Changing a minibinder against a recombinase catalytic domain

The binder covers a surface where a short strand, neighbouring loops and helices bring hydrophobic side chains close to charged ones. This surface belongs to a resolvase/invertase-type recombinase catalytic domain-containing protein from Bacillota.

Target sequence: MNQIRVTAYARVSSKEQAEKELSIPAQLKAICKFCQDKGWKLVAEYVDEGKSAKTADRPAFQKMIAIAKKQNRHFDGIVVHKFDRFSRSREDHVVYKALLKKHGVHVYSVT

Starting minibinder, 91 residues: MSDDEIYKDADLDLVYLNARLRNLRHTFDMRPVPELRRDIREARRSLRRAERAVAGIRMTPEQRRSFEAQAREALAMIEELSRAARRKARQ

All structures and binding outcomes here are computed by a model that assesses predicted interfaces, and none is measured.

The binder's first helix runs from the target's Lys63, Ile67 and Lys70, across strand residues Glu45 and Tyr46, to Cys32. Every change is in the binder, and each trial is made from and compared with the best design so far, initially the starting design.

Trial 1. What does D13L/R22F/R31V do? Asp13 forms a salt bridge with target Lys70, Arg22 lies against target Glu45, and loop residue Arg31 grazes target Leu42.

Result: The variant underperforms in silico and cannot be placed reliably on the target. Leucine cannot form a salt bridge, and phenylalanine removes a positive charge beside Glu45, so lost charge pairing may contribute.

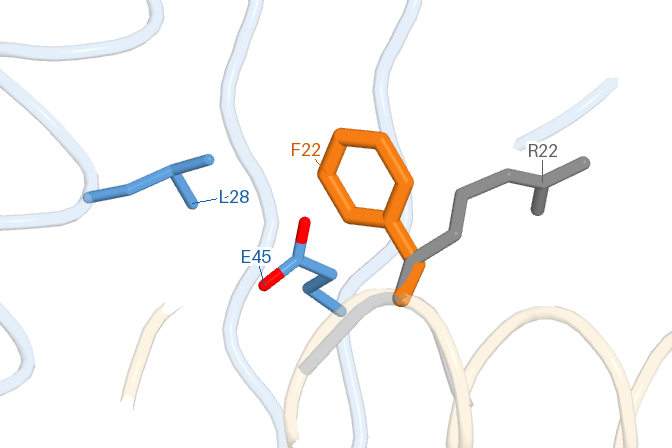
R22F overlaid on the earlier pose, with the old side chain gray, the new one orange, and target Leu28 and Glu45 blue. In every panel, a dashed line is a polar contact in that particular model; the text follows the consensus of the predictions, so the two can differ.

Trial 2. How does A19D/R20M fare? Ala19 shares a backbone hydrogen bond with target Glu45 and rests against target Tyr46, while Arg20 brushes target Val43 and Ala44.

Result: The pair is expected to hurt, and the binding geometry is uncertain. Aspartate may be too large and polar for alanine's close fit, especially beside an acidic residue.

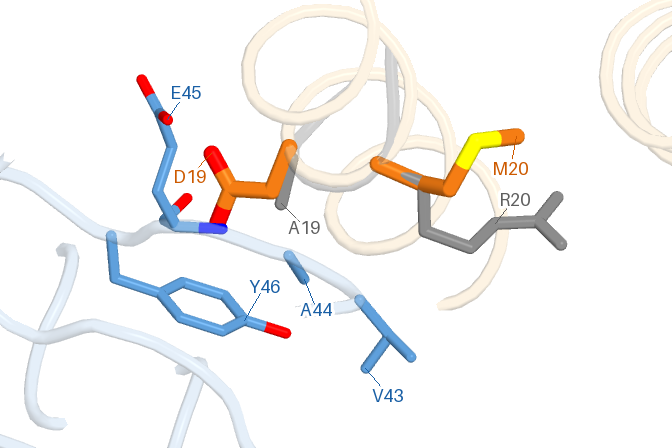
A19D/R20M overlaid on the earlier pose, with target Val43, Ala44, Glu45 and Tyr46.

Trial 3. What follows from D9M/D11H/R20Y? Asp9 and Asp11 form salt bridges with target Lys70 and Lys63 respectively, and Arg20 skims target Val43 and Ala44.

Result: This design underperforms in silico, with no dependable placement. Removing acids that face lysines is a plausible cause, though the tyrosine's effect cannot be separated.

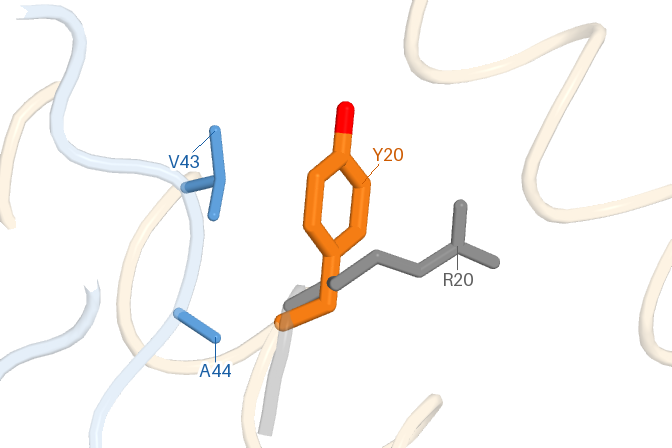
R20Y superimposed on the earlier pose, near target Val43 and Ala44.

Trial 4. His26 lies against target Glu45 and hydrogen-bonds to it, while Arg31 lightly contacts target Leu42. What does H26N/R31L do?

Result: It is expected to hurt, and its contacts are unresolved. The shorter asparagine might reach Glu45 poorly, and leucine lacks arginine's hydrogen-bonding side chain.

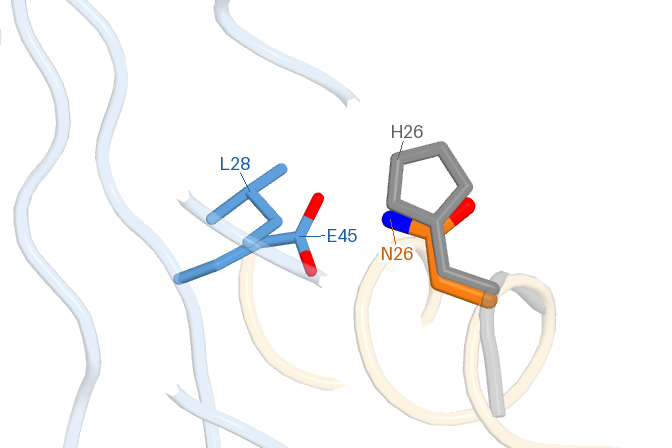
H26N overlaid on the earlier pose, with target Leu28 and Glu45.

Trial 5. How does R20F/R22Y compare? Arg20 sits at the fringe of target Val43 and Ala44, and Arg22 leans on target Glu45.

Result: The aromatic pair underperforms in silico, without a trustworthy bound arrangement. Losing positive charge near Glu45 may matter, as may the bulk of the rings.

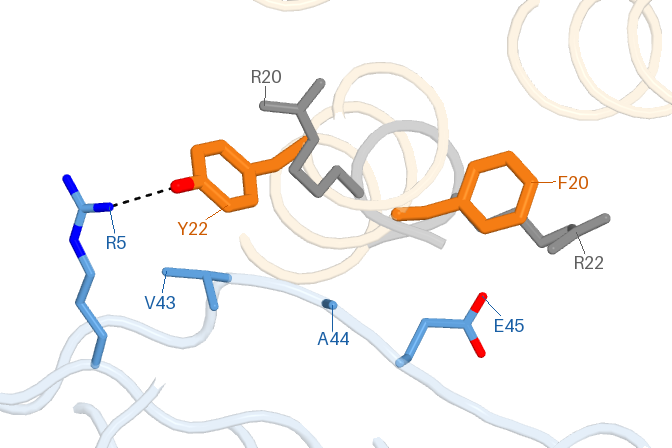
R20F/R22Y with target Arg5, Val43, Ala44 and Glu45.

Trial 6. What happens with R20Q/N23V? Arg20 grazes target Val43 and Ala44, while Asn23 lies along the target from Leu42 to Glu45.

Result: Predicted binding is about the same, and the changes are not kept. Gln20 and Val23 touch the same residues as their predecessors, suggesting that compact size matters more than polarity at position 23.

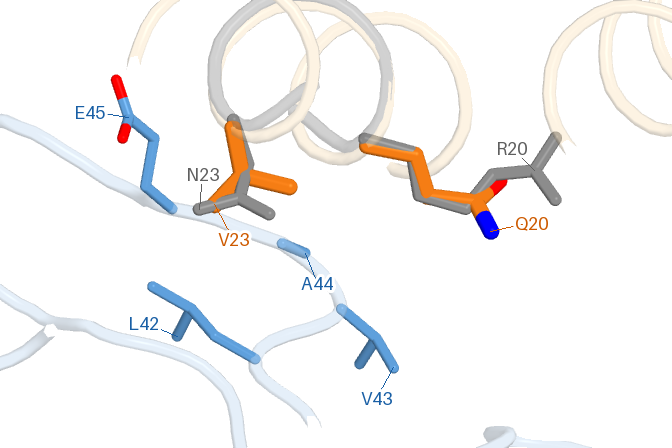
R20Q/N23V with target Leu42, Val43, Ala44 and Glu45.

Trial 7. Met30 rests against target Cys32, and Arg20 brushes target Val43 and Ala44. What is the effect of R20G/M30L?

Result: These changes are expected to hurt, and the model cannot settle the binder's position. Glycine may weaken the first helix, or branched leucine may fit Cys32 less well than flexible methionine.

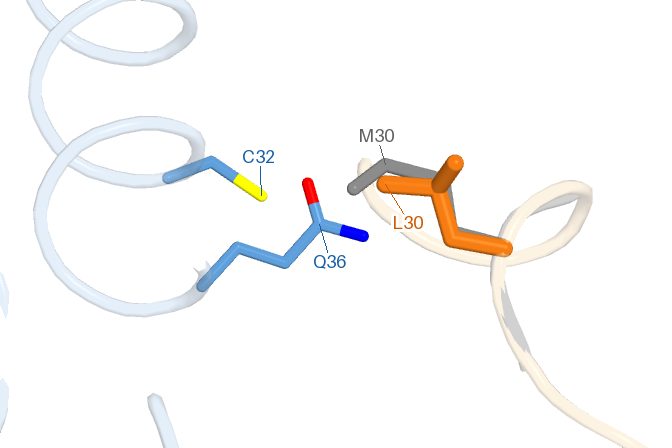
M30L superimposed on the earlier pose, with target Cys32 and Gln36.

Trial 8. How does L12F/Y16F/A19L fare? Leu12 contacts target Ala66 and Ile67; Tyr16 nestles among target Ala44, Ile67, His74 and Phe75; and Ala19 meets target Glu45 and Tyr46.

Result: It underperforms in silico, with its placement in doubt. Larger side chains at 12 and 19 could crowd the interface, and the lost tyrosine hydroxyl might also count.

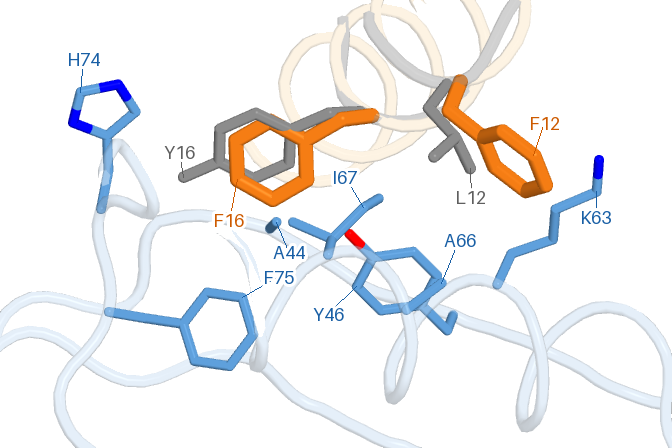
L12F/Y16F overlaid on the earlier pose, with target residues including Ala66, Ile67, His74 and Phe75.

Trial 9. What does H26F/E62A/A69R do? His26 hydrogen-bonds to target Glu45, whereas Glu62 and Ala69, in the binder's third helix, have no lasting contact with the target.

Result: The combination is expected to hurt, and no reliable complex emerges. Phenylalanine cannot replace histidine's hydrogen bond, which is one possible reason.

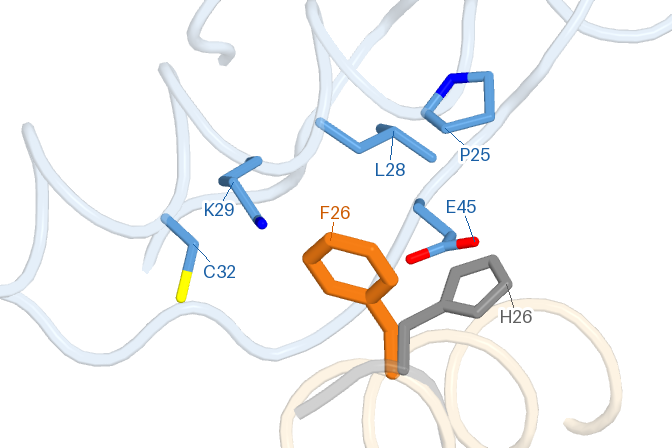
H26F overlaid on the earlier pose, with target Pro25, Leu28, Lys29, Cys32 and Glu45.

Trial 10. What comes of H26R/D39S? His26 pairs with target Glu45, and Asp39, in the binder's second helix, does not consistently reach the target.

Result: The variant underperforms in silico and has no clear binding position. Arginine would ordinarily suit a glutamate, so the known contacts do not explain this.

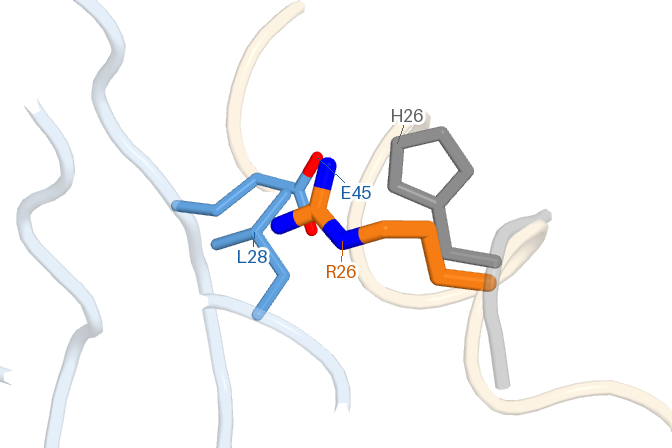
H26R superimposed on the earlier pose, with target Leu28 and Glu45.

Trial 11. Asp9 pairs with target Lys70, and Tyr16 sits among target Ala44, Ile67, His74 and Phe75. How does D9S/Y16Q compare?

Result: It is expected to hurt, although its geometry is uncertain. Giving up a salt bridge and an aromatic ring together probably weakens this end of the interface.

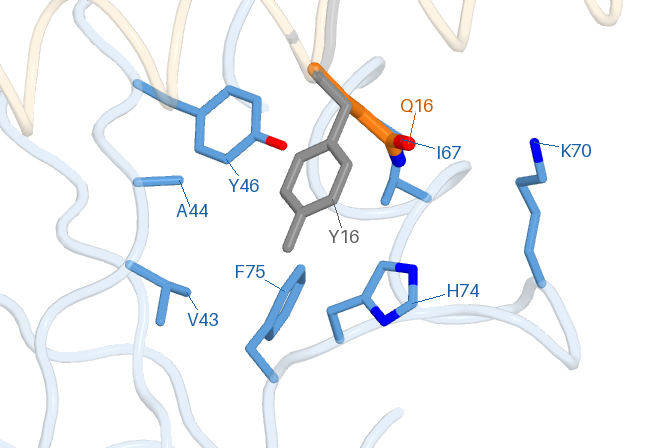
Y16Q overlaid on the earlier pose, with target residues including Ala44, Ile67, His74 and Phe75.

Trial 12. What about H26I/D39W? His26 makes its hydrogen bond to target Glu45, and Asp39 has no regular target partner.

Result: This pair underperforms in silico, leaving the new contacts unknown. Isoleucine offers Glu45 no polar group, but the bulky tryptophan could equally be responsible.

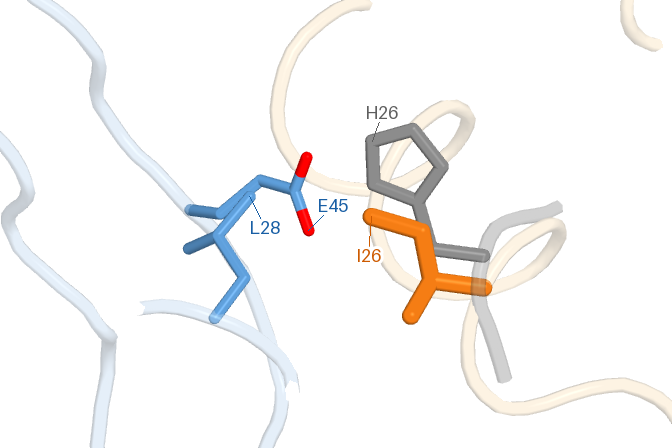
H26I overlaid on the earlier pose, beside target Leu28 and Glu45.

Trial 13. How does A19D/D39E fare? Ala19 sits against target Glu45 and Tyr46, while Asp39 makes no persistent contact.

Result: The changes are expected to hurt, and placement is again unreliable. Together with trial 2, this casts suspicion on an acid at position 19, though neither trial isolates it.

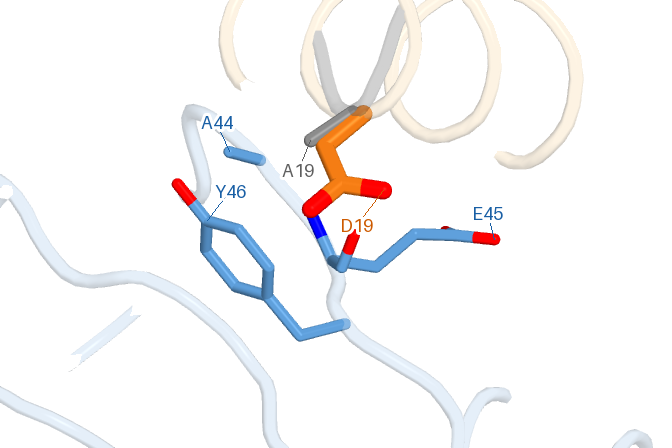
A19D superimposed on the earlier pose, with target Ala44, Glu45 and Tyr46.

Trial 14. Ala19 meets target Glu45 and Tyr46, His26 also engages Glu45, and Met30 touches target Cys32. What does A19H/H26K/M30T do?

Result: It underperforms in silico, with no convincing bound position. Lysine could pair with Glu45, but histidine may crowd the strand and threonine may fall short of Cys32.

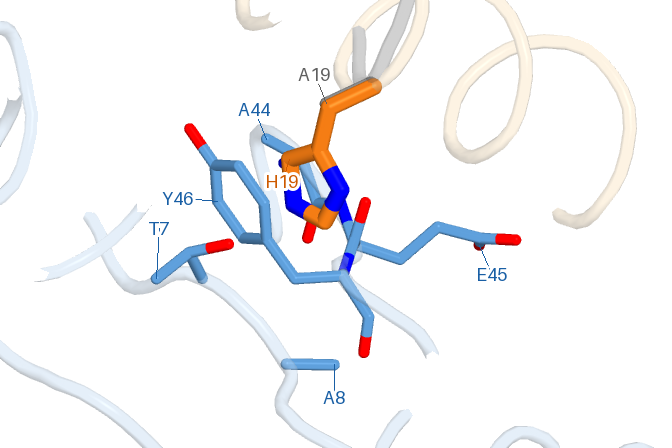
A19H overlaid on the earlier pose, with target Thr7, Ala8, Ala44, Glu45 and Tyr46.

Trial 15. What follows from V15L/Y16P/E35Q? Val15 contacts target Lys63 and Ile67, Tyr16 lies among target Ala44, Ile67, His74 and Phe75, and second-helix Glu35 has no stable target partner.

Result: The set is expected to hurt, and the complex is poorly defined. Proline is the likeliest culprit, since it removes the aromatic ring and tends to break helices.

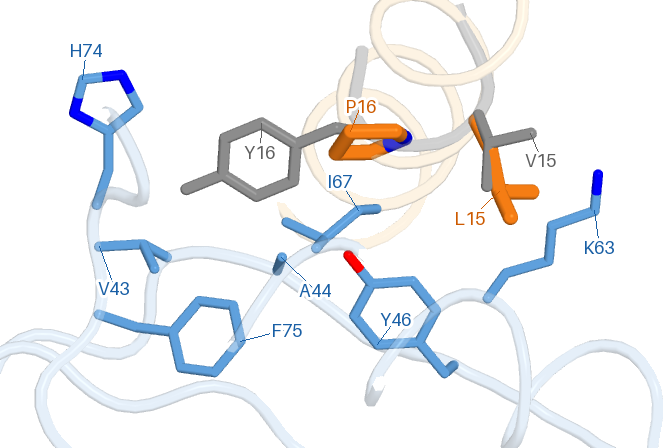
V15L/Y16P overlaid on the earlier pose, with target residues including Lys63, Ile67, His74 and Phe75.

Trial 16. How does R20Q/H26R/A74G compare? Arg20 grazes target Val43 and Ala44, His26 hydrogen-bonds to target Glu45, and the binder's third-helix Ala74 makes no sustained target contact.

Result: This design outperforms the best design so far in silico by a large margin, and all three changes are carried forward. Arg26 forms a salt bridge with Glu45 and lies against both it and target Leu28. Gln20 keeps the light contacts, Gly74 gains none, and Asn23 loses its contact with Glu45.

Arginine's long chain and charged tip plausibly suit a leucine beside a glutamate. Yet H26R also appears in trial 10, so its companions matter: D39S may have been costly there, or R20Q and A74G may contribute here.

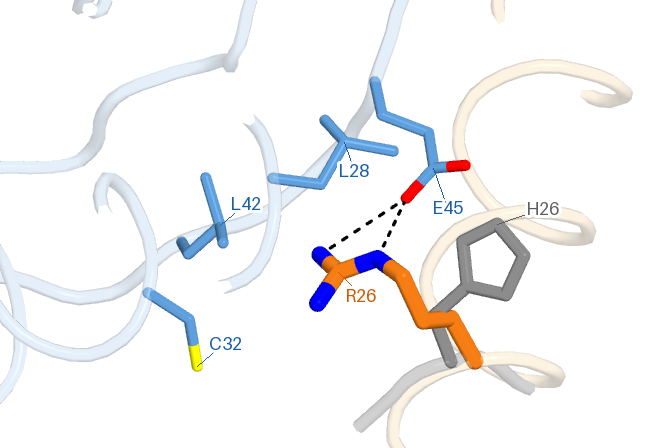
H26R with target Leu28, Cys32, Leu42 and Glu45.

Trial 17. What does R38E/S46N do? Arg38 and Ser46 lie in the binder's second helix, and neither consistently touches the target.

Result: The pair is expected to help, and both changes are kept. Asn46 just grazes target His74, and Glu38 has no regular target partner. Elsewhere, Asp39 gains a salt bridge with target Lys41, Arg31 hydrogen-bonds to the backbone of target Leu42, and Asn23 regains target Glu45, while Tyr16 loses target Ile67 and Phe75. The benefit may be indirect, with the charge reversal beside Asp39 perhaps favoring the approach of Lys41.

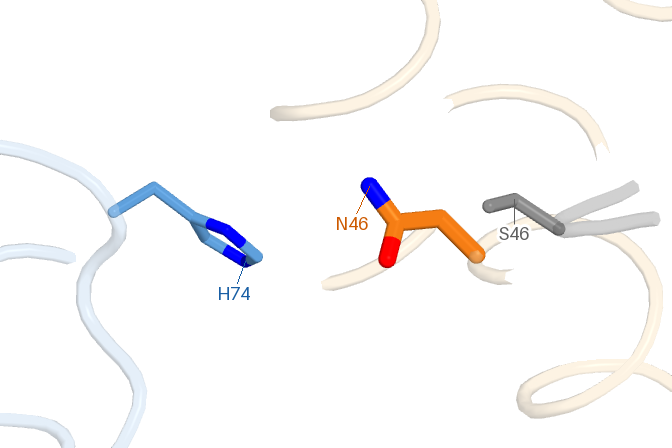
S46N with target His74.

Trial 18. What happens with S2T/V15I/E62A? Val15 rests against target Lys63 and Ile67, while Ser2, in the binder's opening loop, and Glu62 lack lasting target contacts.

Result: The variant underperforms in silico by a wide margin and is dropped. Ile15 keeps valine's partners and Tyr16 recovers target Ile67 and Phe75, but Asp11 loses its salt bridge with target Lys63. The larger isoleucine may displace that lysine, although the other changes cannot be excluded.

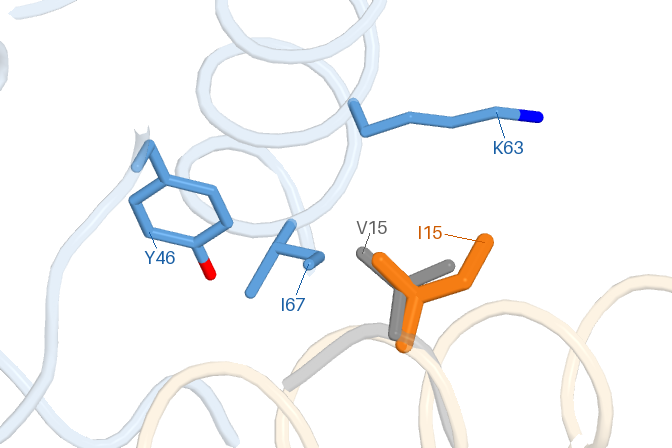
V15I with target Tyr46, Lys63 and Ile67.

The best design overall comes from trial 17. It carries R20Q/H26R/R38E/S46N/A74G and far outperforms the starting design in silico, with a confidently predicted interface.

Final sequence: MSDDEIYKDADLDLVYLNAQLRNLRRTFDMRPVPELREDIREARRNLRRAERAVAGIRMTPEQRRSFEAQAREGLAMIEELSRAARRKARQ

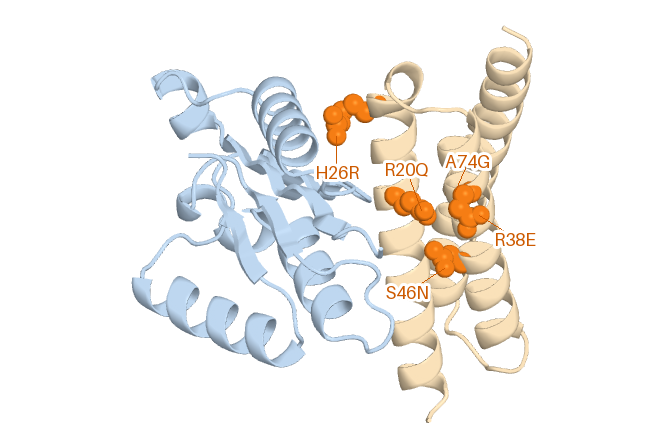
The final complex, with the target pale blue, the binder pale orange, and side chains that differ from the start as orange spheres.

For this target, the predictions favor a helix with matching charges around a closely fitted middle. On the binder, acidic Asp9 and Asp13 face target Lys70, Asp11 faces target Lys63, and second-helix Asp39 reaches target Lys41. Arg22 and Arg26 flank target Glu45, with Arg26 also covering target Leu28, and Arg31 donates a hydrogen bond to the backbone of target Leu42.

Among these charges, the favored design keeps modest hydrophobic side chains, Leu12 and Val15, by target Ile67, aromatic Tyr16 by target Ala44 and His74, small Ala19 against the strand, and flexible Met30 by target Cys32. Position 23 appears to accept compact asparagine or valine, and position 20 accepts glutamine.

The predictions argue against removing the acids, enlarging positions 12, 15 or 19, placing a nonpolar side chain at 26 or an aromatic one at 22, and putting glycine or proline in the first helix. Because every trial combines changes, each of these preferences remains an inference.